# Mutating an antibody Fv against the mRNA interferase RelE/StbE

The target, bacterial mRNA interferase RelE/StbE: MKKIAYSRDALKTLARMPANTAKLIRSKIEQYAADPASLANNVKALKGMTGVSRLRVGDWRVVFSETGEVISIIKVAPRGNAYD

The starting Fv, numbered sequentially along each chain: VH: EVQLQQSGGELAKPGASVKMSCKSSGYTFNSFAIHWAKQAAGAGLEWIGYIDLSNGKIAYNAAFKGKATLAADKSSSTAYMAAAALTSEDSAVYYCARAYITRLDYWGQGTTLTVSS VL: DVLMTQAPLTLPVSLGDQASISCRSSQALLHEYVGNLLEWYLQKPGQSPALLIYKASNRASGVPDRFSGSGSGTDFTLKISRVEAEDLGVYYCFQGKKEVKTFGGGTKLEIK

Structure prediction before any mutation:
Amino acid sequence: MKKIAYSRDALKTLARMPANTAKLIRSKIEQYAADPASLANNVKALKGMTGVSRLRVGDWRVVFSETGEVISIIKVAPRGNAYD
Amino acid sequence: EVQLQQSGGELAKPGASVKMSCKSSGYTFNSFAIHWAKQAAGAGLEWIGYIDLSNGKIAYNAAFKGKATLAADKSSSTAYMAAAALTSEDSAVYYCARAYITRLDYWGQGTTLTVSS
Amino acid sequence: DVLMTQAPLTLPVSLGDQASISCRSSQALLHEYVGNLLEWYLQKPGQSPALLIYKASNRASGVPDRFSGSGSGTDFTLKISRVEAEDLGVYYCFQGKKEVKTFGGGTKLEIK
């Protein structure tokens, strides 16, 4: 299981949302880290960048990058209509 | 420690081909991309293209399509750039660099190609 | 392709001066999730380029705090608060926003 690191921006966003929503988002990130295939239908790679993907969790999206060792949570944002 | 070690300098005649290498160590090769850049004597950096080892994607600057070919060997953690139909315009130092997201955070030492008659 | 225009082409300074280098892109470099995909590289004489600033304003590891990057969209600036001898060389901006990447033409920082 890769290590998970959260950006300051992601932590601030998680702190501002309802606790149950934040807990769900964190649990899905942990599920991805343990078993990426279990969430394959919720993950898309972002074009033009290496190792950057978006994980969909309900009305939220988690943008992250990953290496062989670390998943870095870049941003947690509400679903955007134009690109999801 | 992350390192990109490039192959030695090349002397070539016009019309020939060359293949240069960029051997990576100290990181998970398959999680990153390798970008290539050209720098002719006294000139700036010119972006050639990349090969993304995480997904196999290759992209080129239009100016280098048909000139440069990018490849990699995952088993040896080595990226390659081949250049064909060489002219004196291809004489330059060629760099490889590792990309994370879009940033080129580690660079090789460069390979000098000299094309002369 | 995104055109990257740097100014000035040559920047003569005295040691201890402040230096300011401009980079303008023909298209906006802001990515809605990741930020401004603009990097600065320094190539010291006889060396390979090295990453200096990423995402317009973040210093790479080991880069002194006298270097600062700013700007957004199409207008970006690199500042050096007090130029030291090891800062001399050629500075390149670089855009990663589009599939095809582009370097700026370079700015040579030199002693007057």

All structures and changes in binding described here were predicted by computation, not measured.

## Variant 1

Heavy-chain D52->Q, in CDR-H2, was predicted to be harmful. Like the aspartate, the glutamine hydrogen-bonded to and packed against T50 in a target loop, and light-chain E32 even picked up target N81. The contacts did not explain the setback, and the starting design stayed in place.

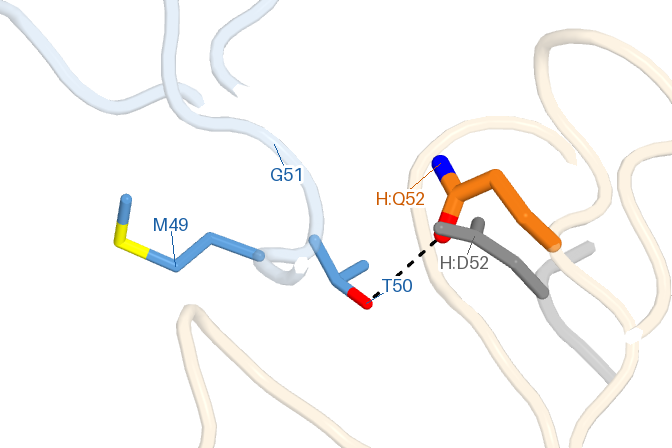
Heavy-chain D52->Q beside target M49, T50 and G51, with the old side chain gray, the new one orange and the target's residues blue. Here and below, any dashes link polar atoms that lie close in one sampled model; the text goes by what most predictions agree on, which may be fewer bonds.

## Variant 2

Heavy-chain D52->N was also predicted to be harmful. Asparagine is nearly the same shape as aspartate, yet it lost the hydrogen bond and only grazed target M49 and T50. With both amides faring worse, the carboxylate may have been the better partner for the threonine hydroxyl.

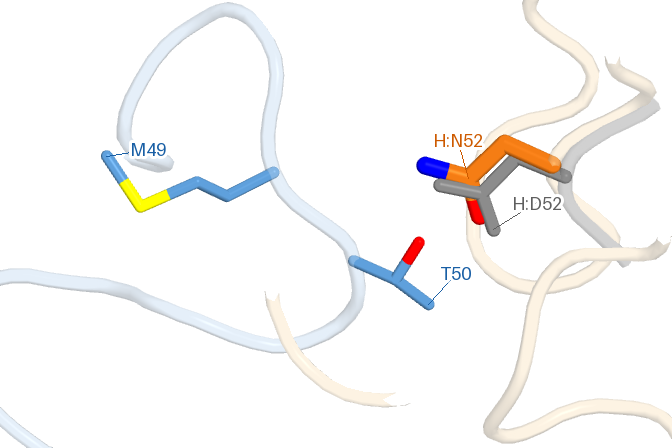
Heavy-chain D52->N with target M49 and T50.

## Variant 3

For heavy-chain F32->V, in CDR-H1, the predicted effect was harmful. The phenyl ring had rested on target T67, whereas valine merely brushed T50, probably being too short to reach that strand. Heavy-chain I101 also came off target S65, and new packing of light-chain Y33 on target A77 did not compensate.

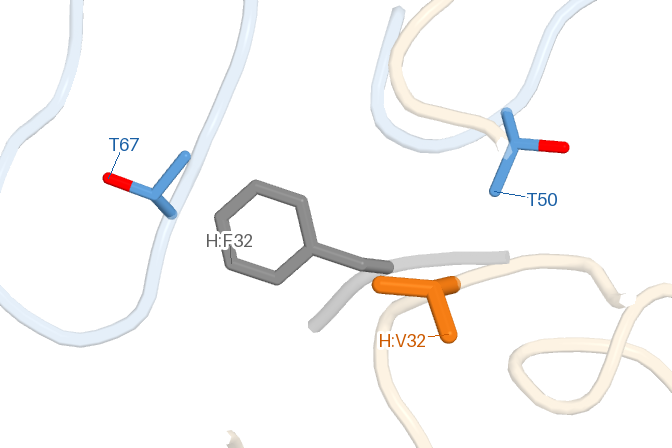
Heavy-chain F32->V with target T50 and T67.

## Variant 4

Heavy-chain S31->G/Y100->L with light-chain Y33->L was predicted to be harmful. Glycine gave up the serine's packing on target T67 and its hydrogen bond to the G68 backbone. In CDR-H3, L100 kept T67 but, lacking a hydroxyl, lost the bond to target S65. Light-chain L33 still lay against target V63. The missing hydrogen bonds were a plausible cause, though no mutation was isolated.

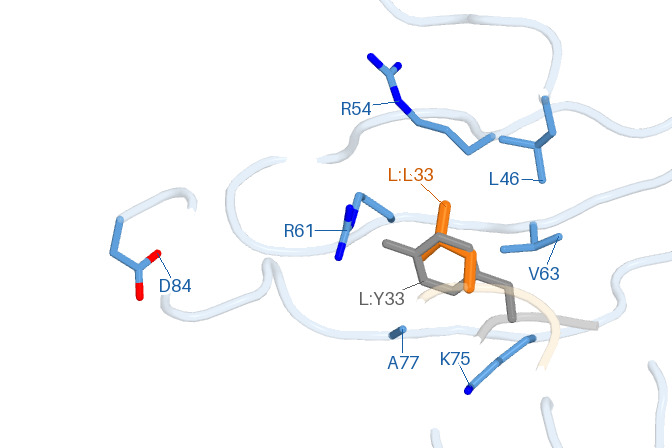
Light-chain Y33->L among target residues including R61, V63, K75 and A77.

## Variant 5

Light-chain V34->Y, in CDR-L1, came out as harmful to predicted binding. The tyrosine kept the valine's packing on target M49 and added I74, so the contacts gave no clear reason. A compact side chain may simply have fitted better beside the methionine.

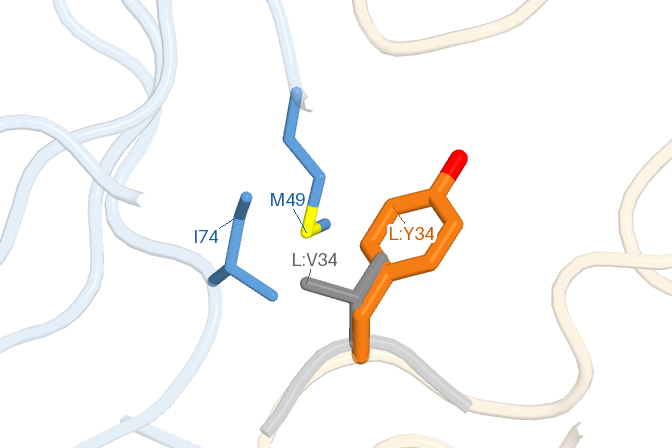
Light-chain V34->Y with target M49 and I74.

## Variant 6

Heavy-chain S31->T/A33->G/A99->M was predicted to be harmful. Threonine did not reproduce the serine's hold on target T67 and G68, and glycine lacked the methyl group that had packed on target T50. The backbone of heavy-chain M99 gained a hydrogen bond to T50 while heavy-chain D52 lost its own. The cost could not be assigned to any one mutation.

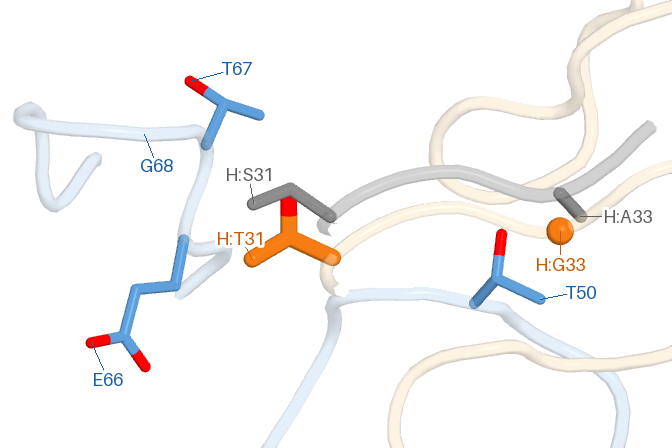
Heavy-chain S31->T/A33->G near target T50, E66, T67 and G68.

## Variant 7

Heavy-chain A99->P/Y100->V/I101->F, all in CDR-H3, was predicted to be very harmful. No reliable binding pose emerged, so the new contacts were unknown. Y100 had bonded to target S65, and I101 had packed against M49, V52 and S65 while pairing its backbone with T50. Proline's rigidity and the altered side chains could each have upset this arrangement.

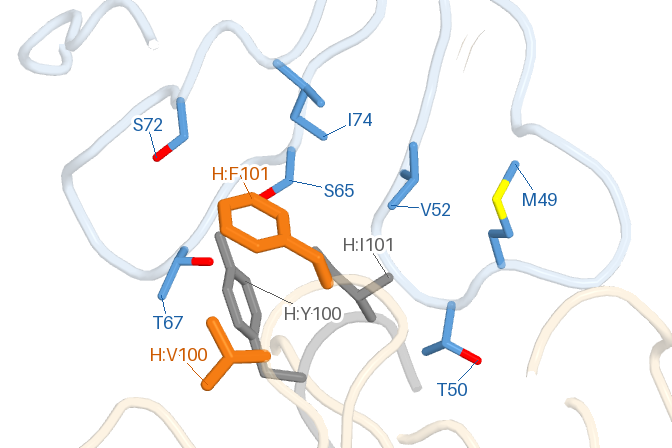
Heavy-chain Y100->V/I101->F with target residues including M49, T50, V52 and S65.

## Variant 8

The combination of heavy-chain F32->Y and light-chain A60->F/K97->Y was predicted to be helpful. Heavy-chain Y32 kept an aromatic ring on target T67, which the earlier valine had not. Light-chain positions 60, in CDR-L2, and 97, in CDR-L3, had no stable target contact before or after. The gain may have been indirect, and its source was unclear. All three mutations were carried forward in the best design so far.

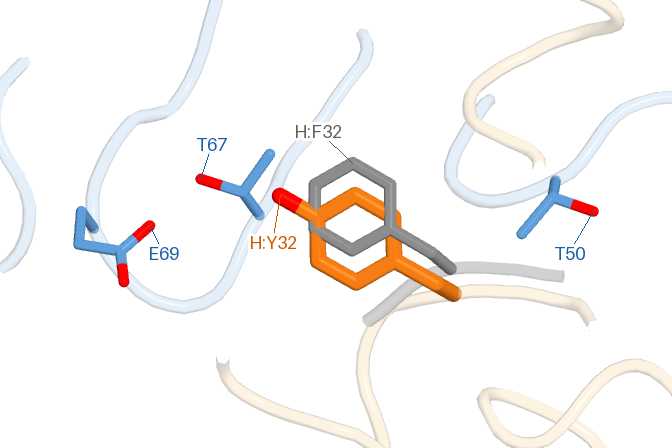
Heavy-chain F32->Y with target T50, T67 and E69.

## Variant 9

Light-chain G96->L, in CDR-L3, was predicted to be severely harmful. The glycine had only skimmed target G48, yet with leucine the complex could not be modelled with confidence. Perhaps there was no room for a side chain, or the CDR needed a backbone conformation that favors glycine.

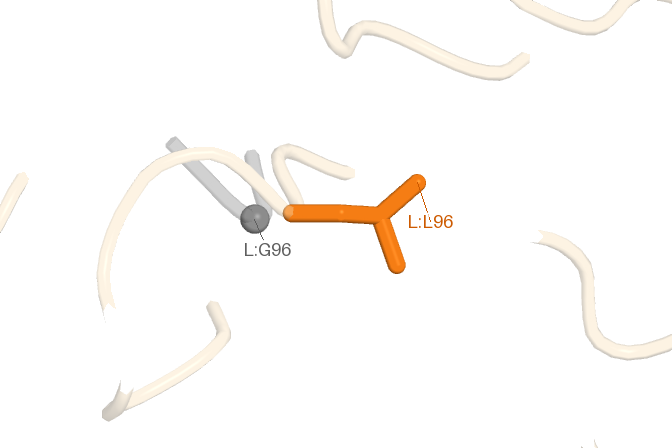
Light-chain G96->L, with no target residue close enough to be drawn.

## Variant 10

A strongly harmful effect was predicted for light-chain H31->F/Y33->Q/G96->H. In the best design so far, H31 packed on target M49, while Y33 hydrogen-bonded to R61 and lay against V63 and K75. The variant had no dependable pose to compare. Replacing G96 again may have been enough, though the CDR-L1 mutations could have contributed.

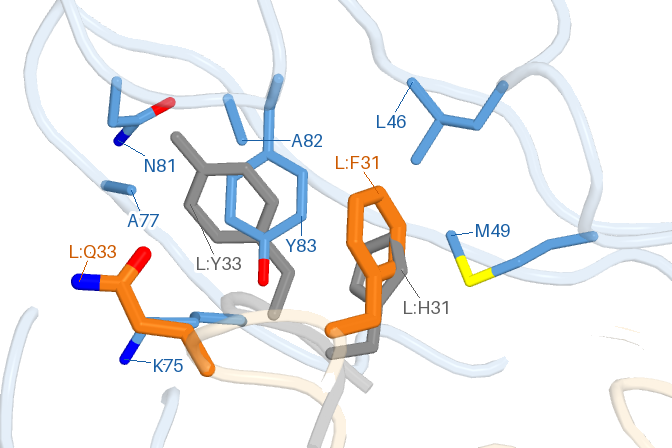
Light-chain H31->F/Y33->Q near target residues including L46, M49, K75 and Y83.

## Variant 11

Heavy-chain S31->L/D52->N/Y100->F was predicted to be harmful. Leucine's side chain could not bond to the target G68 backbone, and phenylalanine packed on G51 and S65 without the tyrosine's hydrogen bond. This time N52 did bond to target T50, but without the aspartate's packing. Heavy-chain T28, Y32 and I101 also lost packing, suggesting a general loosening around target S65 to G68.

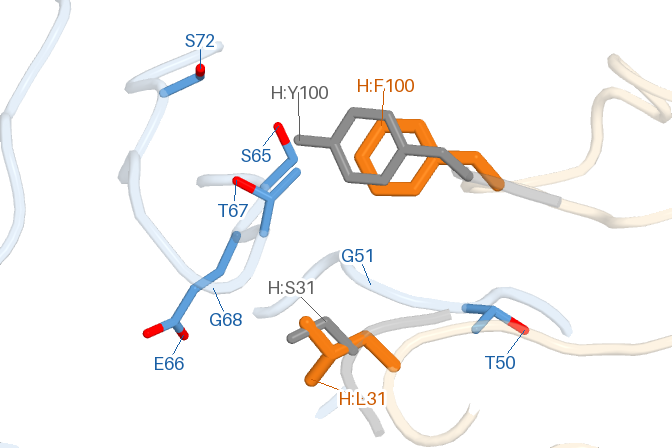
Heavy-chain S31->L/Y100->F with target residues including G51, S65, T67 and G68.

## Variant 12

Heavy-chain A99->P/I101->E with light-chain Y33->L was very harmful in the prediction, leaving no trustworthy pose. Glutamate put a charge where isoleucine had met the hydrophobic target residues M49 and V52, and leucine could not supply the tyrosine's bond to target R61. The proline, shared with variant 7, was another suspect.

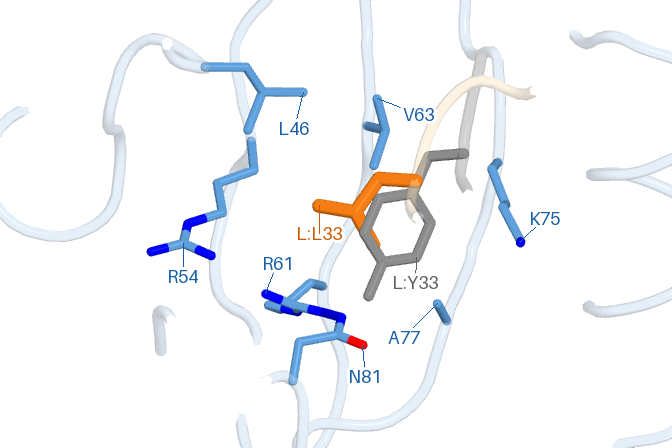
Light-chain Y33->L near target residues including L46, R61, V63 and K75.

## Variant 13

Heavy-chain D52->T/I101->T with light-chain Y33->F was predicted to be highly harmful. Heavy-chain T52 scarcely reached target T50. Heavy-chain T101 kept the backbone pairing and the V52 contact but lost target M49 and S65, while light-chain F33 kept its packing without the bond to target R61. CDR-H1 also slipped from target T67 and G68. Gains elsewhere, including a salt bridge from light-chain E99 to target K47, apparently could not offset these losses.

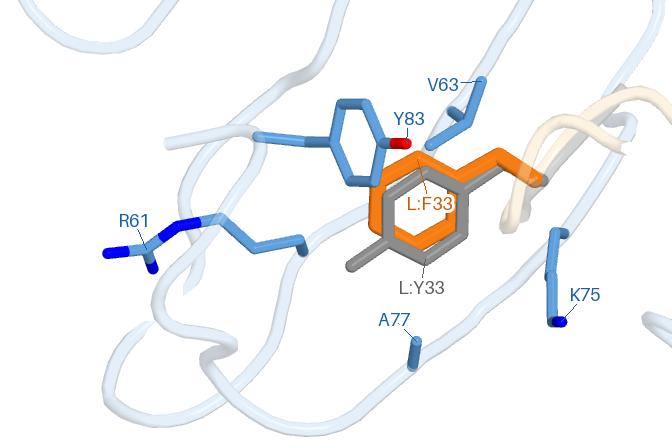
Light-chain Y33->F with target R61, V63, K75, A77 and Y83.

## Variant 14

Heavy-chain A99->G/T102->S with light-chain K101->S was likewise predicted to be very harmful, and the Fv could not be placed reliably. A99 and T102 had only lightly touched the target's G48 to T50 loop, but K101 had hydrogen-bonded to the G48 backbone. Serine was probably too short for that, and the smaller residues may have made CDR-H3 more flexible.

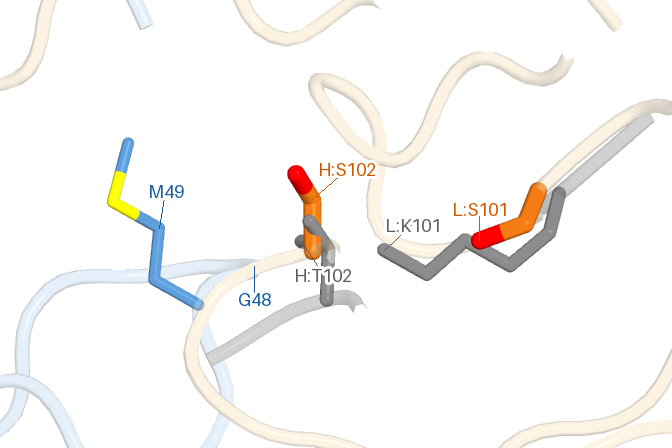
Heavy-chain T102->S and light-chain K101->S with target G48 and M49.

## Variant 15

Light-chain E32->Y, in CDR-L1, was predicted to be helpful. The glutamate had hardly met target K75. The tyrosine packed along target A77, P78, R79, G80 and Y83, hydrogen-bonded to the P78 backbone, and bonded to K75 through its own backbone. Its light-chain neighbors joined in, H31 reaching target Y83 and Y33 reaching L46 and the G80 backbone.

A broad ring with a polar tip seemed well suited to this C-terminal stretch, outweighing the packing lost by heavy-chain T28, S31 and I101. The variant became the best design so far.

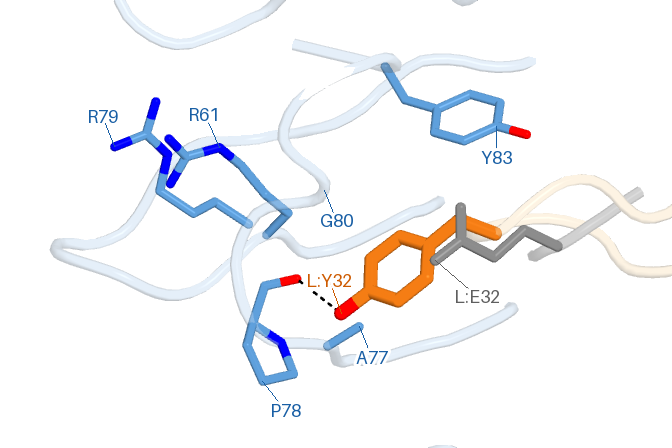
Light-chain E32->Y with target R61, A77, P78, R79, G80 and Y83.

## Variant 16

Heavy-chain S31->Q/A33->G/S54->K was predicted to be helpful, and all three mutations were kept. Serine 31 had by now drifted from target T67 and G68, and the longer glutamine restored both the packing and the bond to the G68 backbone. In CDR-H2, K54 formed a salt bridge with target E66, where serine had only grazed T50.

As in variant 6, G33 lost its packing on target T50, and the hydrogen bond to that threonine passed from heavy-chain D52 to the backbone at position 99. Heavy-chain Y50 now packed on it too. Since that earlier variant fared worse, Q31 and K54 were the likelier contributors, though neither was tested alone.

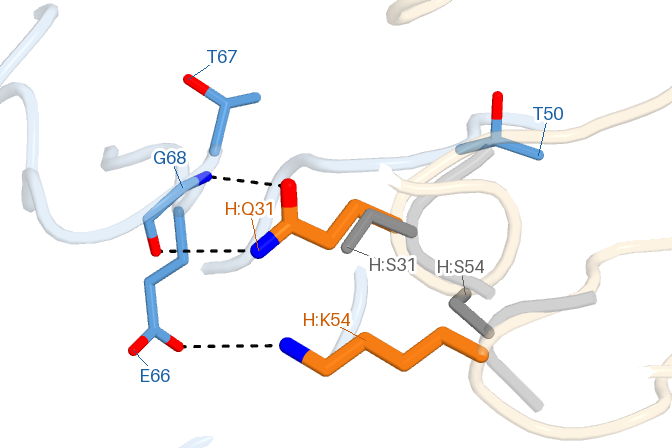
Heavy-chain S31->Q/S54->K with target T50, E66, T67 and G68.

## The final design and the target's preferences

Variant 16 was the best overall, with a confidently modelled interface and predicted binding far better than at the start. It carried heavy-chain S31->Q/F32->Y/A33->G/S54->K and light-chain E32->Y/A60->F/K97->Y.

Its sequence was: VH: EVQLQQSGGELAKPGASVKMSCKSSGYTFNQYGIHWAKQAAGAGLEWIGYIDLKNGKIAYNAAFKGKATLAADKSSSTAYMAAAALTSEDSAVYYCARAYITRLDYWGQGTTLTVSS VL: DVLMTQAPLTLPVSLGDQASISCRSSQALLHYYVGNLLEWYLQKPGQSPALLIYKASNRFSGVPDRFSGSGSGTDFTLKISRVEAEDLGVYYCFQGYKEVKTFGGGTKLEIK

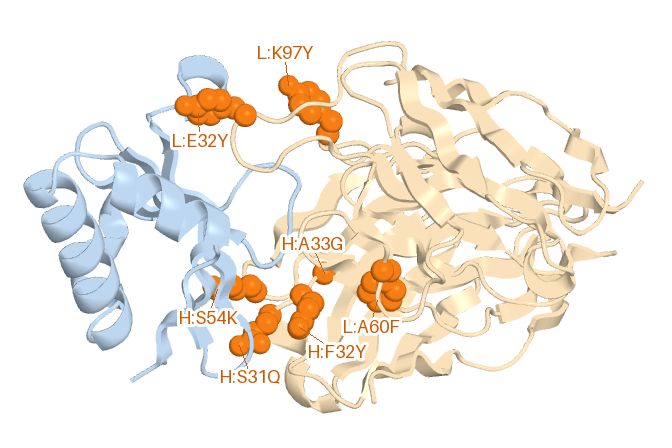
The final complex, with the target pale blue, the binder pale orange and the side chains that differ from the start as orange spheres.

Around the target's G48 to V52 segment, the predictions favored hydrophobic heavy-chain I101 against M49 and V52, aspartate at heavy-chain 52 beside T50, compact light-chain V34 on M49, and light-chain K101 reaching the G48 backbone. Along target S65 to G68, they favored heavy-chain side chains with reach: Y100 bonding to S65, an aromatic at 32 on T67, Q31 bonding to G68, and K54 opposite E66.

At the target's C-terminal end, the predictions favored tyrosines that both packed and hydrogen-bonded. Light-chain Y32 gave the only gain traceable to a single mutation. In the final model, light-chain Y33 lay against target L46, R61, V63, A77 and Y83 and bonded to G80 and D84, while light-chain Y97 bonded to Y83.

The predictions disfavored a side chain at light-chain 96, extra bulk at light-chain 34, a small residue at heavy-chain 32, and amides at heavy-chain 52. Every variant that replaced heavy-chain A99, Y100 or I101, or light-chain Y33, also fared worse, although those positions were only changed in combinations.